Mutating a minibinder against mycobacterial LppO

The site on LppO, a putative lipoprotein from Mycobacterium, posed an awkward chemical problem. It consisted mostly of β-strands rich in threonine and glycine, with histidines and glutamates among them and few large hydrophobic side chains. A helical binder had to find enough nonpolar contact on this surface while also accommodating its polar groups.

Target sequence: MTDPRHTVRIAVGATALGVSALGATLPACSAHSGPGSPPSAPSAPAAATVMVEGHTHTISGVVECRTSPAVRTATPSESGTQTTRVNAHDDSASVTLSLSDSTPPDVNGFGISLKIGSVDYQMPYQPVQSPTQVEATRQGKSYTLTGTGHAVIPGQTGMRELPFGVHVTCP

Starting binder, 63 residues: SPEEMRAMIEVFRPLLRRIARRYEREGRPPISEGLRAKLEHYLNRYGREFPPDLVRLFREVLR

All structures and outcomes here were computed, so the rankings reflect predicted interfaces and no measured affinities. Each design carried one binder mutation and was compared with the template, meaning the best design up to that point. In the starting model, the binder's helix 1 lay across the strands bearing target Met51, Thr146 and His167, while a loop and helix 2 met the target from Glu53 to Thr56.

Design 1. P14D, in helix 1, scored far below the starting template. Binder Pro14 had rested on target Thr146, and the aspartate still touched that residue, but the pose shifted. Binder Ala7 left target Thr49, while binder Phe12 reached target Met51. A carboxylate is costly to shield from water without a good partner, and it may have been a poor substitute for a nonpolar ring. Removing proline could also have changed the shape of the helix.

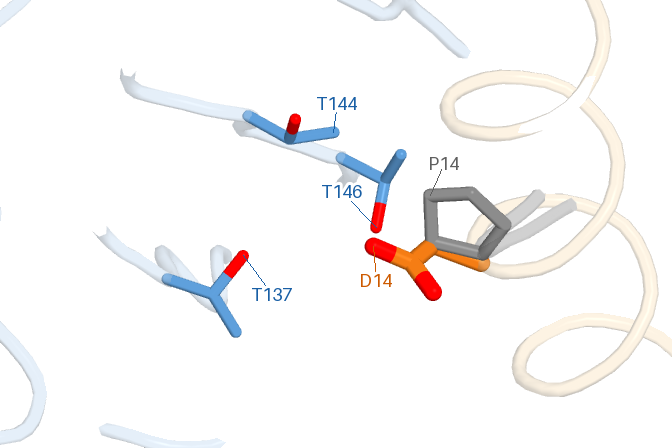
P14D beside target Thr137, Thr144 and Thr146, with the old side chain in gray, the new one in orange and target residues in blue. Each close-up shows one of several predicted models, with close polar atoms joined by dashes; the text goes by what most predictions agree on, which may be fewer bonds.

Design 2. For V11T, also in helix 1, the predicted effect was strongly negative. Binder Val11 had sat against target Met51, Gly165, Val166 and His167, and with threonine the binder could not be placed reliably. The two side chains are nearly the same size, but threonine has a hydroxyl where valine has a methyl. This suggested that the spot needed nonpolar character as well as the proper shape, with the side-chain-free Gly165 letting the helix approach closely.

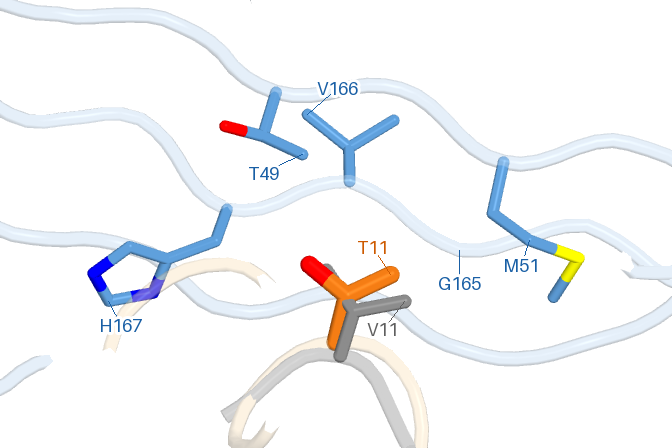
V11T overlaid on the template's pose, with target Thr49, Met51, Gly165, Val166 and His167.

Design 3. K38F, in helix 2, came out far behind in the prediction. Binder Lys38 had lain along target Gly54 and His55, whereas the mutant gave no dependable arrangement to inspect. Lysine can lay its flexible methylene chain on a surface and keep its charged tip in water. A rigid, wholly nonpolar ring probably could not do the same on this polar stretch.

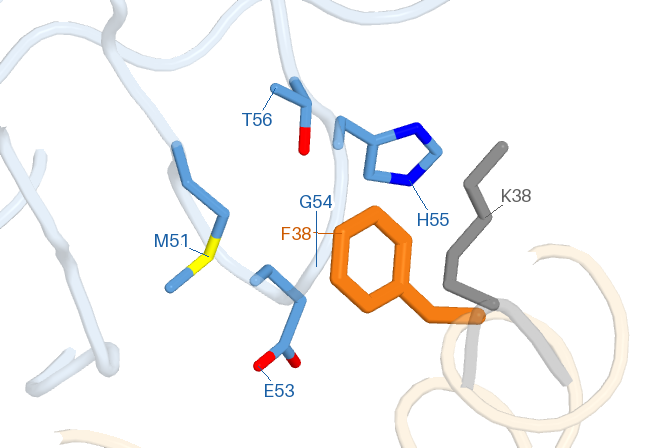
K38F superimposed on the template's pose, near target Met51, Glu53, Gly54, His55 and Thr56.

Design 4. L15I, in helix 1, scored well below the template. Binder Leu15 had made contact with target Met51, and the isoleucine version settled into no trustworthy pose. Since the two residues are isomers of similar hydrophobicity, shape was the likely cause. Isoleucine branches next to the backbone, which changes its reach and makes it somewhat less comfortable in a helix.

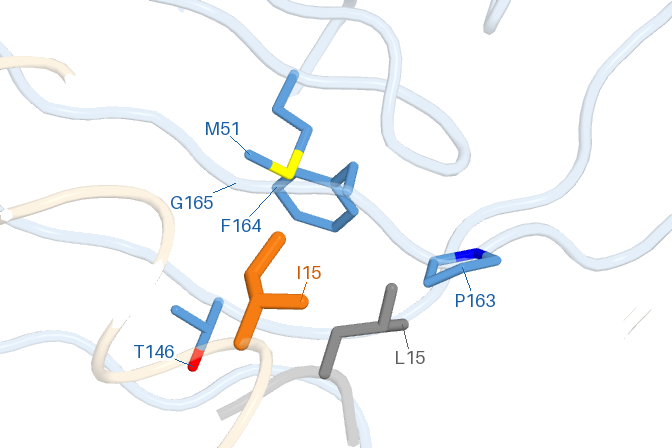
L15I with target Met51, Thr146, Pro163, Phe164 and Gly165.

Design 5. The predicted effect of S32H, in the loop before helix 2, was large and negative. Binder Ser32 had formed a hydrogen bond with target Glu53, and the model of the mutant complex was too uncertain to interpret. Histidine can also donate a hydrogen bond, but its donor lies farther out on a bulky ring. The short serine hydroxyl probably suited the distance to the carboxylate better.

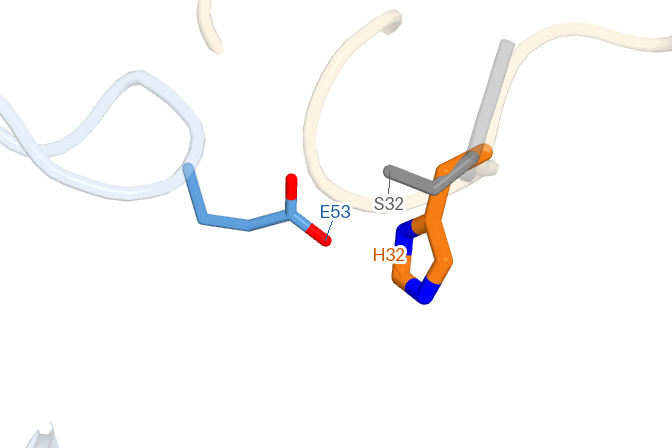
S32H placed on the template's pose, next to target Glu53.

Design 6. L35F, in helix 2, came out far ahead in the prediction. Binder Leu35 had touched only target Glu53, while the phenyl ring also covered Gly54 and Pro163. The pose shifted, and other binder residues made new contacts: Phe12 with target Met51, Leu15 with target Thr146, and Tyr42 through a hydrogen bond to the backbone of target Gly54. Flat aromatic rings pack well against proline and the exposed backbone at glycine, so the larger side chain plausibly filled unused space and seated both helices better. This design became the template.

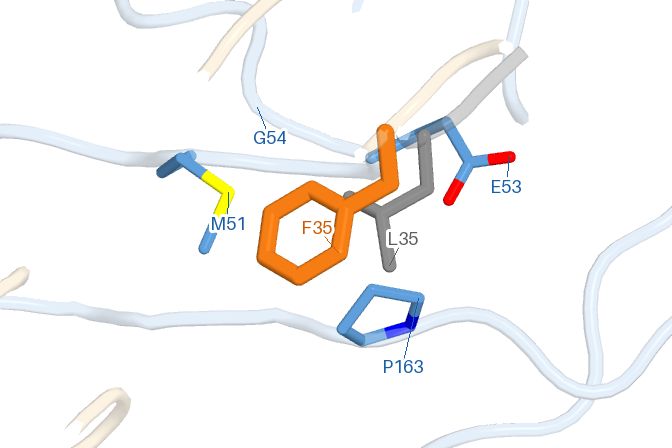
L35F among target Met51, Glu53, Gly54 and Pro163.

Design 7. F35H, at the same position, scored far below the new template. The contacts of binder Phe35 with target Glu53, Gly54 and Pro163 gave way to a complex with no reliable pose. Histidine is flat and aromatic too, but smaller and much more polar. Taken together, leucine, phenylalanine and histidine suggested that this position rewarded a broad hydrophobic face, and that a ring alone was insufficient.

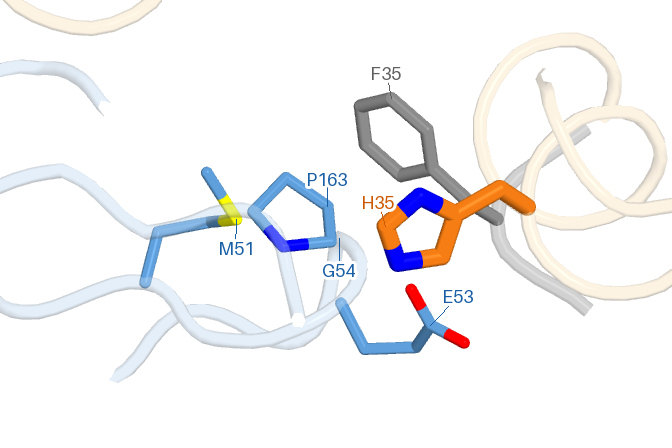
F35H overlaid on the template's pose, with target Met51, Glu53, Gly54 and Pro163.

Design 8. E10R, in helix 1, had a strongly negative predicted effect. Binder Glu10 had leaned on target His167, and arginine kept that contact and added a hydrogen bond to it. However, binder Val11 lost target Val166, and binder Phe12 lost target Thr56. The new bond may have come at the expense of packing along the helix, a reminder that an extra hydrogen bond need not improve an interface as a whole.

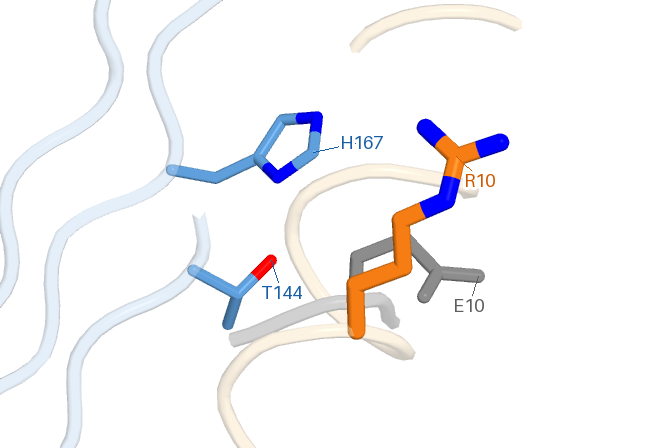
E10R near target Thr144 and His167.

Design 9. With L15M, in helix 1, the design fell far behind in the prediction. In the template, binder Leu15 touched target Met51, Thr146 and Pro163. Methionine retained Met51 and Thr146 but traded Pro163 for Phe164, and binder Phe12 again came away from target Thr56. These changes looked modest for so large a drop. Alongside the isoleucine result, they suggested a preference for leucine's particular shape over either earlier branching or a flexible, unbranched chain.

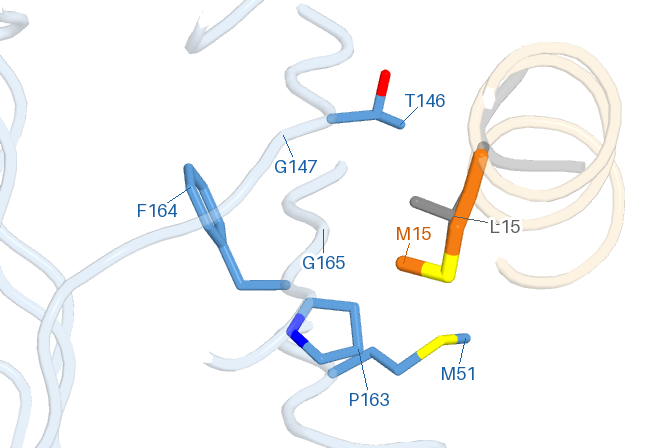
L15M with target Met51, Thr146, Gly147, Pro163, Phe164 and Gly165.

Design 10. K38S, in helix 2, scored far below the template, and the prediction could not settle on a pose. Serine is polar but probably too short to reach target Gly54 and His55 as binder Lys38 had. Both serine and the earlier phenylalanine also removed a positive charge from the neighborhood of target Glu53. Length, flexibility and charge could each have mattered, and these mutations did not separate them.

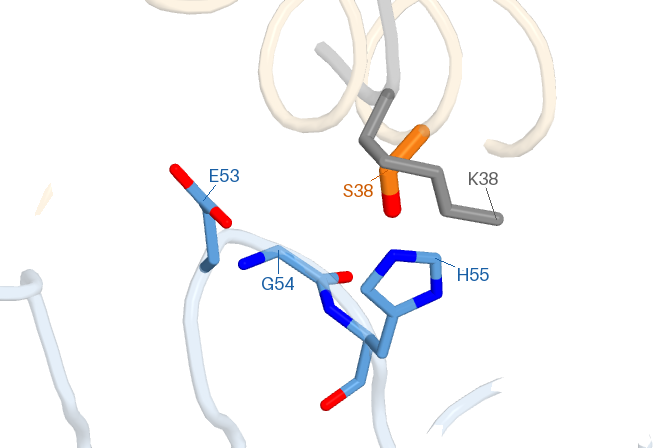
K38S beside target Glu53, Gly54 and His55.

Design 11. R6L, early in helix 1, came out behind in the prediction, by a clear but not large margin. Neither the binder's arginine nor the leucine kept a consistent contact with the target. Even so, the pose moved, and binder Arg21 lost its salt bridge to target Glu135. The effect appeared to be indirect, and the contacts did not reveal how it arose.

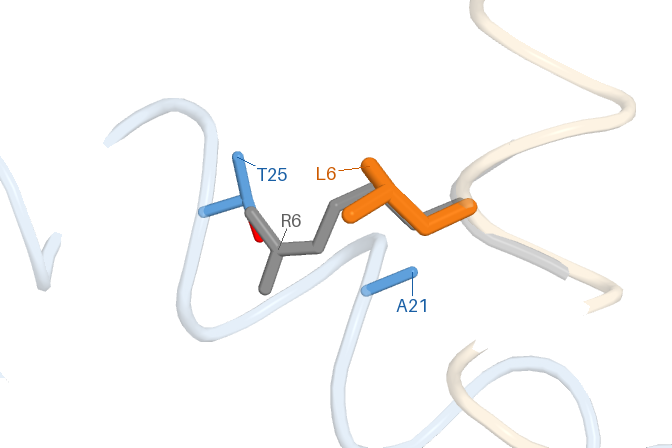
R6L with the earlier binder laid onto the new pose, showing target Ala21 and Thr25.

Design 12. K38F was tried again, now on the template carrying Phe35, and its predicted effect was strongly negative. As before, no credible pose emerged to replace the one in which binder Lys38 lay on target Gly54 and His55. The phenyl ring that helped one helical turn away, at position 35, was thus disfavored here in both backgrounds.

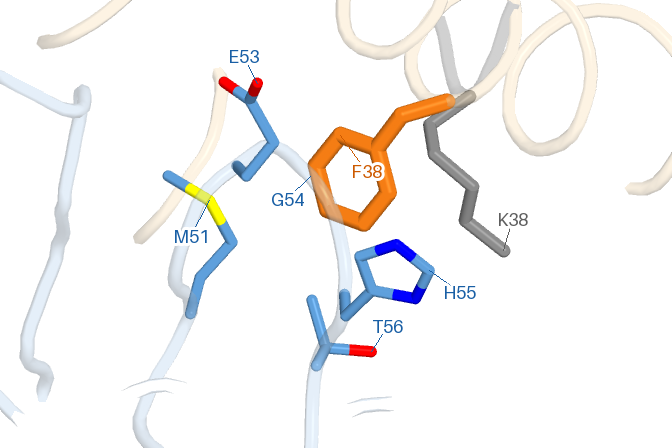
K38F superimposed on the template's pose, with target Met51, Glu53, Gly54, His55 and Thr56.

Design 13. Y42W, in helix 2, scored far below the template. Binder Tyr42 had made hydrogen bonds to the backbone of target Gly54 and to target Thr56, and tryptophan kept only the one to Gly54. The pose shifted, and binder Phe12 also lost contact with Thr56. A phenolic hydroxyl can both donate and accept, whereas the indole NH can only donate. That limitation, along with the wider ring, may have loosened the fit along this edge.

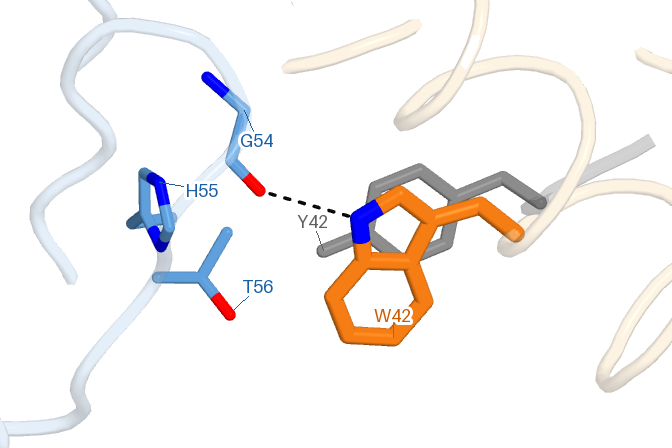
Y42W beside target Gly54, His55 and Thr56.

Design 14. For R18A, in helix 1, the predicted effect was negative and large. Binder Arg18 had hydrogen-bonded to the backbone of target Thr132 and Gln133 while lying against Gly147. With alanine, the binder's position became uncertain. A methyl group can neither reach that loop nor donate to its carbonyls, so the mutation probably removed an anchor for this end of the helix.

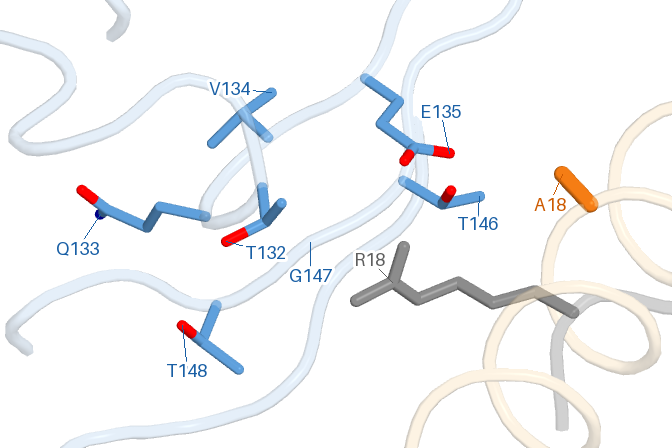
R18A with target Thr132, Gln133, Val134, Glu135, Thr146, Gly147 and Thr148.

Design 15. E10P, in helix 1, scored clearly above the template. Proline touched target His167 just as binder Glu10 had, and the changes lay nearby. Binder Met8 gained target Thr49, Met51 and Thr56, while binder Glu4 left target Thr58, Ala7 left Thr49, and Val11 left Met51. Proline lacks a backbone NH and often bends a helix, so it may have reoriented the first turns and brought Met8 onto the sheet. Since arginine had also removed the negative charge and fared much worse, backbone geometry seemed the better explanation. This design became the template.

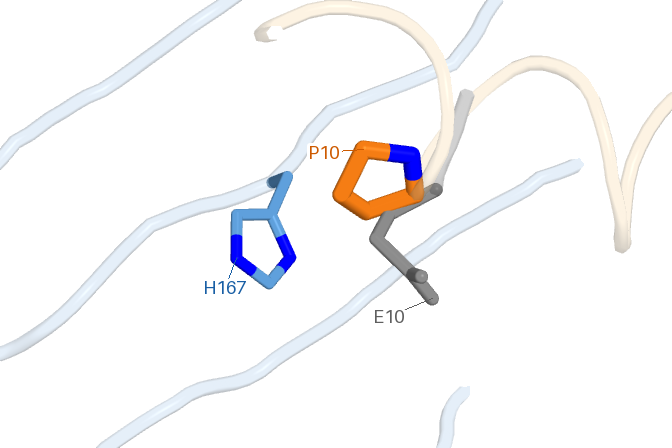
E10P next to target His167.

Design 16. E4L, near the start of helix 1, came out about level in the prediction. Binder Glu4 had only grazed target Thr58, whereas leucine lay against Thr56 and His57. Binder Met5 and Phe12 also picked up target Thr56. The added contacts brought no predicted benefit, perhaps because this end of the helix sat at the exposed rim of the interface. The mutation was not carried forward.

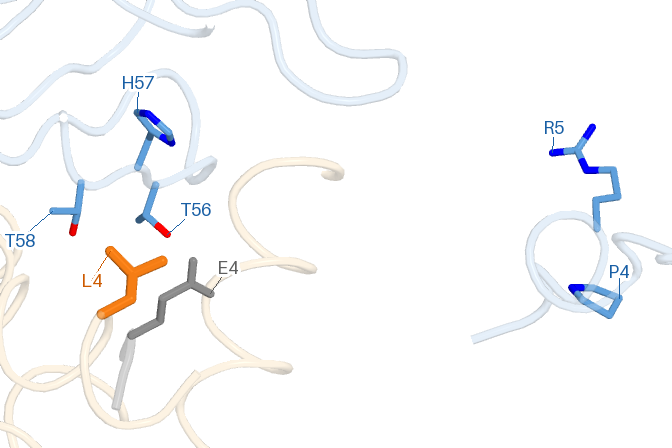
E4L with target Pro4, Arg5, Thr56, His57 and Thr58.

The best design overall was design 15, which combined L35F and E10P. It scored far above the starting binder, and its interface was predicted with confidence.

Final binder: SPEEMRAMIPVFRPLLRRIARRYEREGRPPISEGFRAKLEHYLNRYGREFPPDLVRLFREVLR

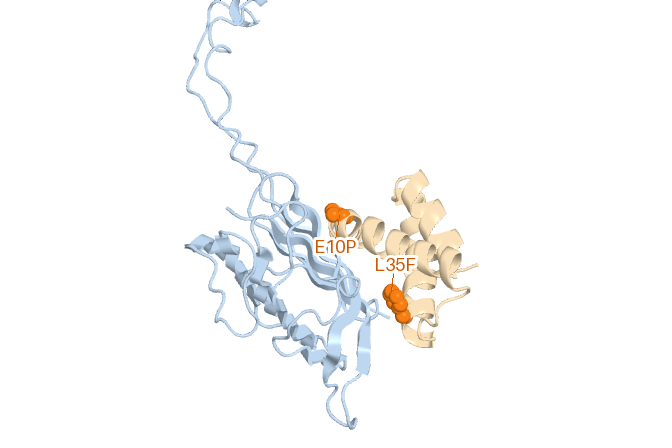
The whole final complex, with the target in pale blue, the binder in pale orange and the side chains that differ from the start as orange spheres.

For this target, the predictions favored closely fitted nonpolar side chains along binder helix 1: valine at 11 over target Gly165 to His167, proline at 14 on Thr146, and leucine at 15 on Met51 and Thr146. Proline at 10 was favored as well, and came with binder Met8 lying across target Thr49, Met51 and Thr56. In helix 2, position 35 did best with a broad hydrophobic ring over target Glu53, Gly54 and Pro163.

Around this core, the models preferred polar residues of suitable reach. These were binder Arg18 for the backbone of target Thr132 and Gln133, Ser32 for Glu53, Lys38 for Gly54 and His55, and Tyr42 for Gly54 and Thr56. Binder Arg18 and Arg21 also paired with target Glu135 in the final model, although position 21 was never varied.

The predictions argued against polar substitutes at 11, 14 and 35, reshaping the leucine at 15, bulkier rings at 32 and 42, shortening 18, and either serine or phenylalanine at 38. They also disfavored arginine at 10 and leucine at 6. Extra contacts were not enough on their own, and both predicted gains came with new packing by neighboring binder residues around target Met51.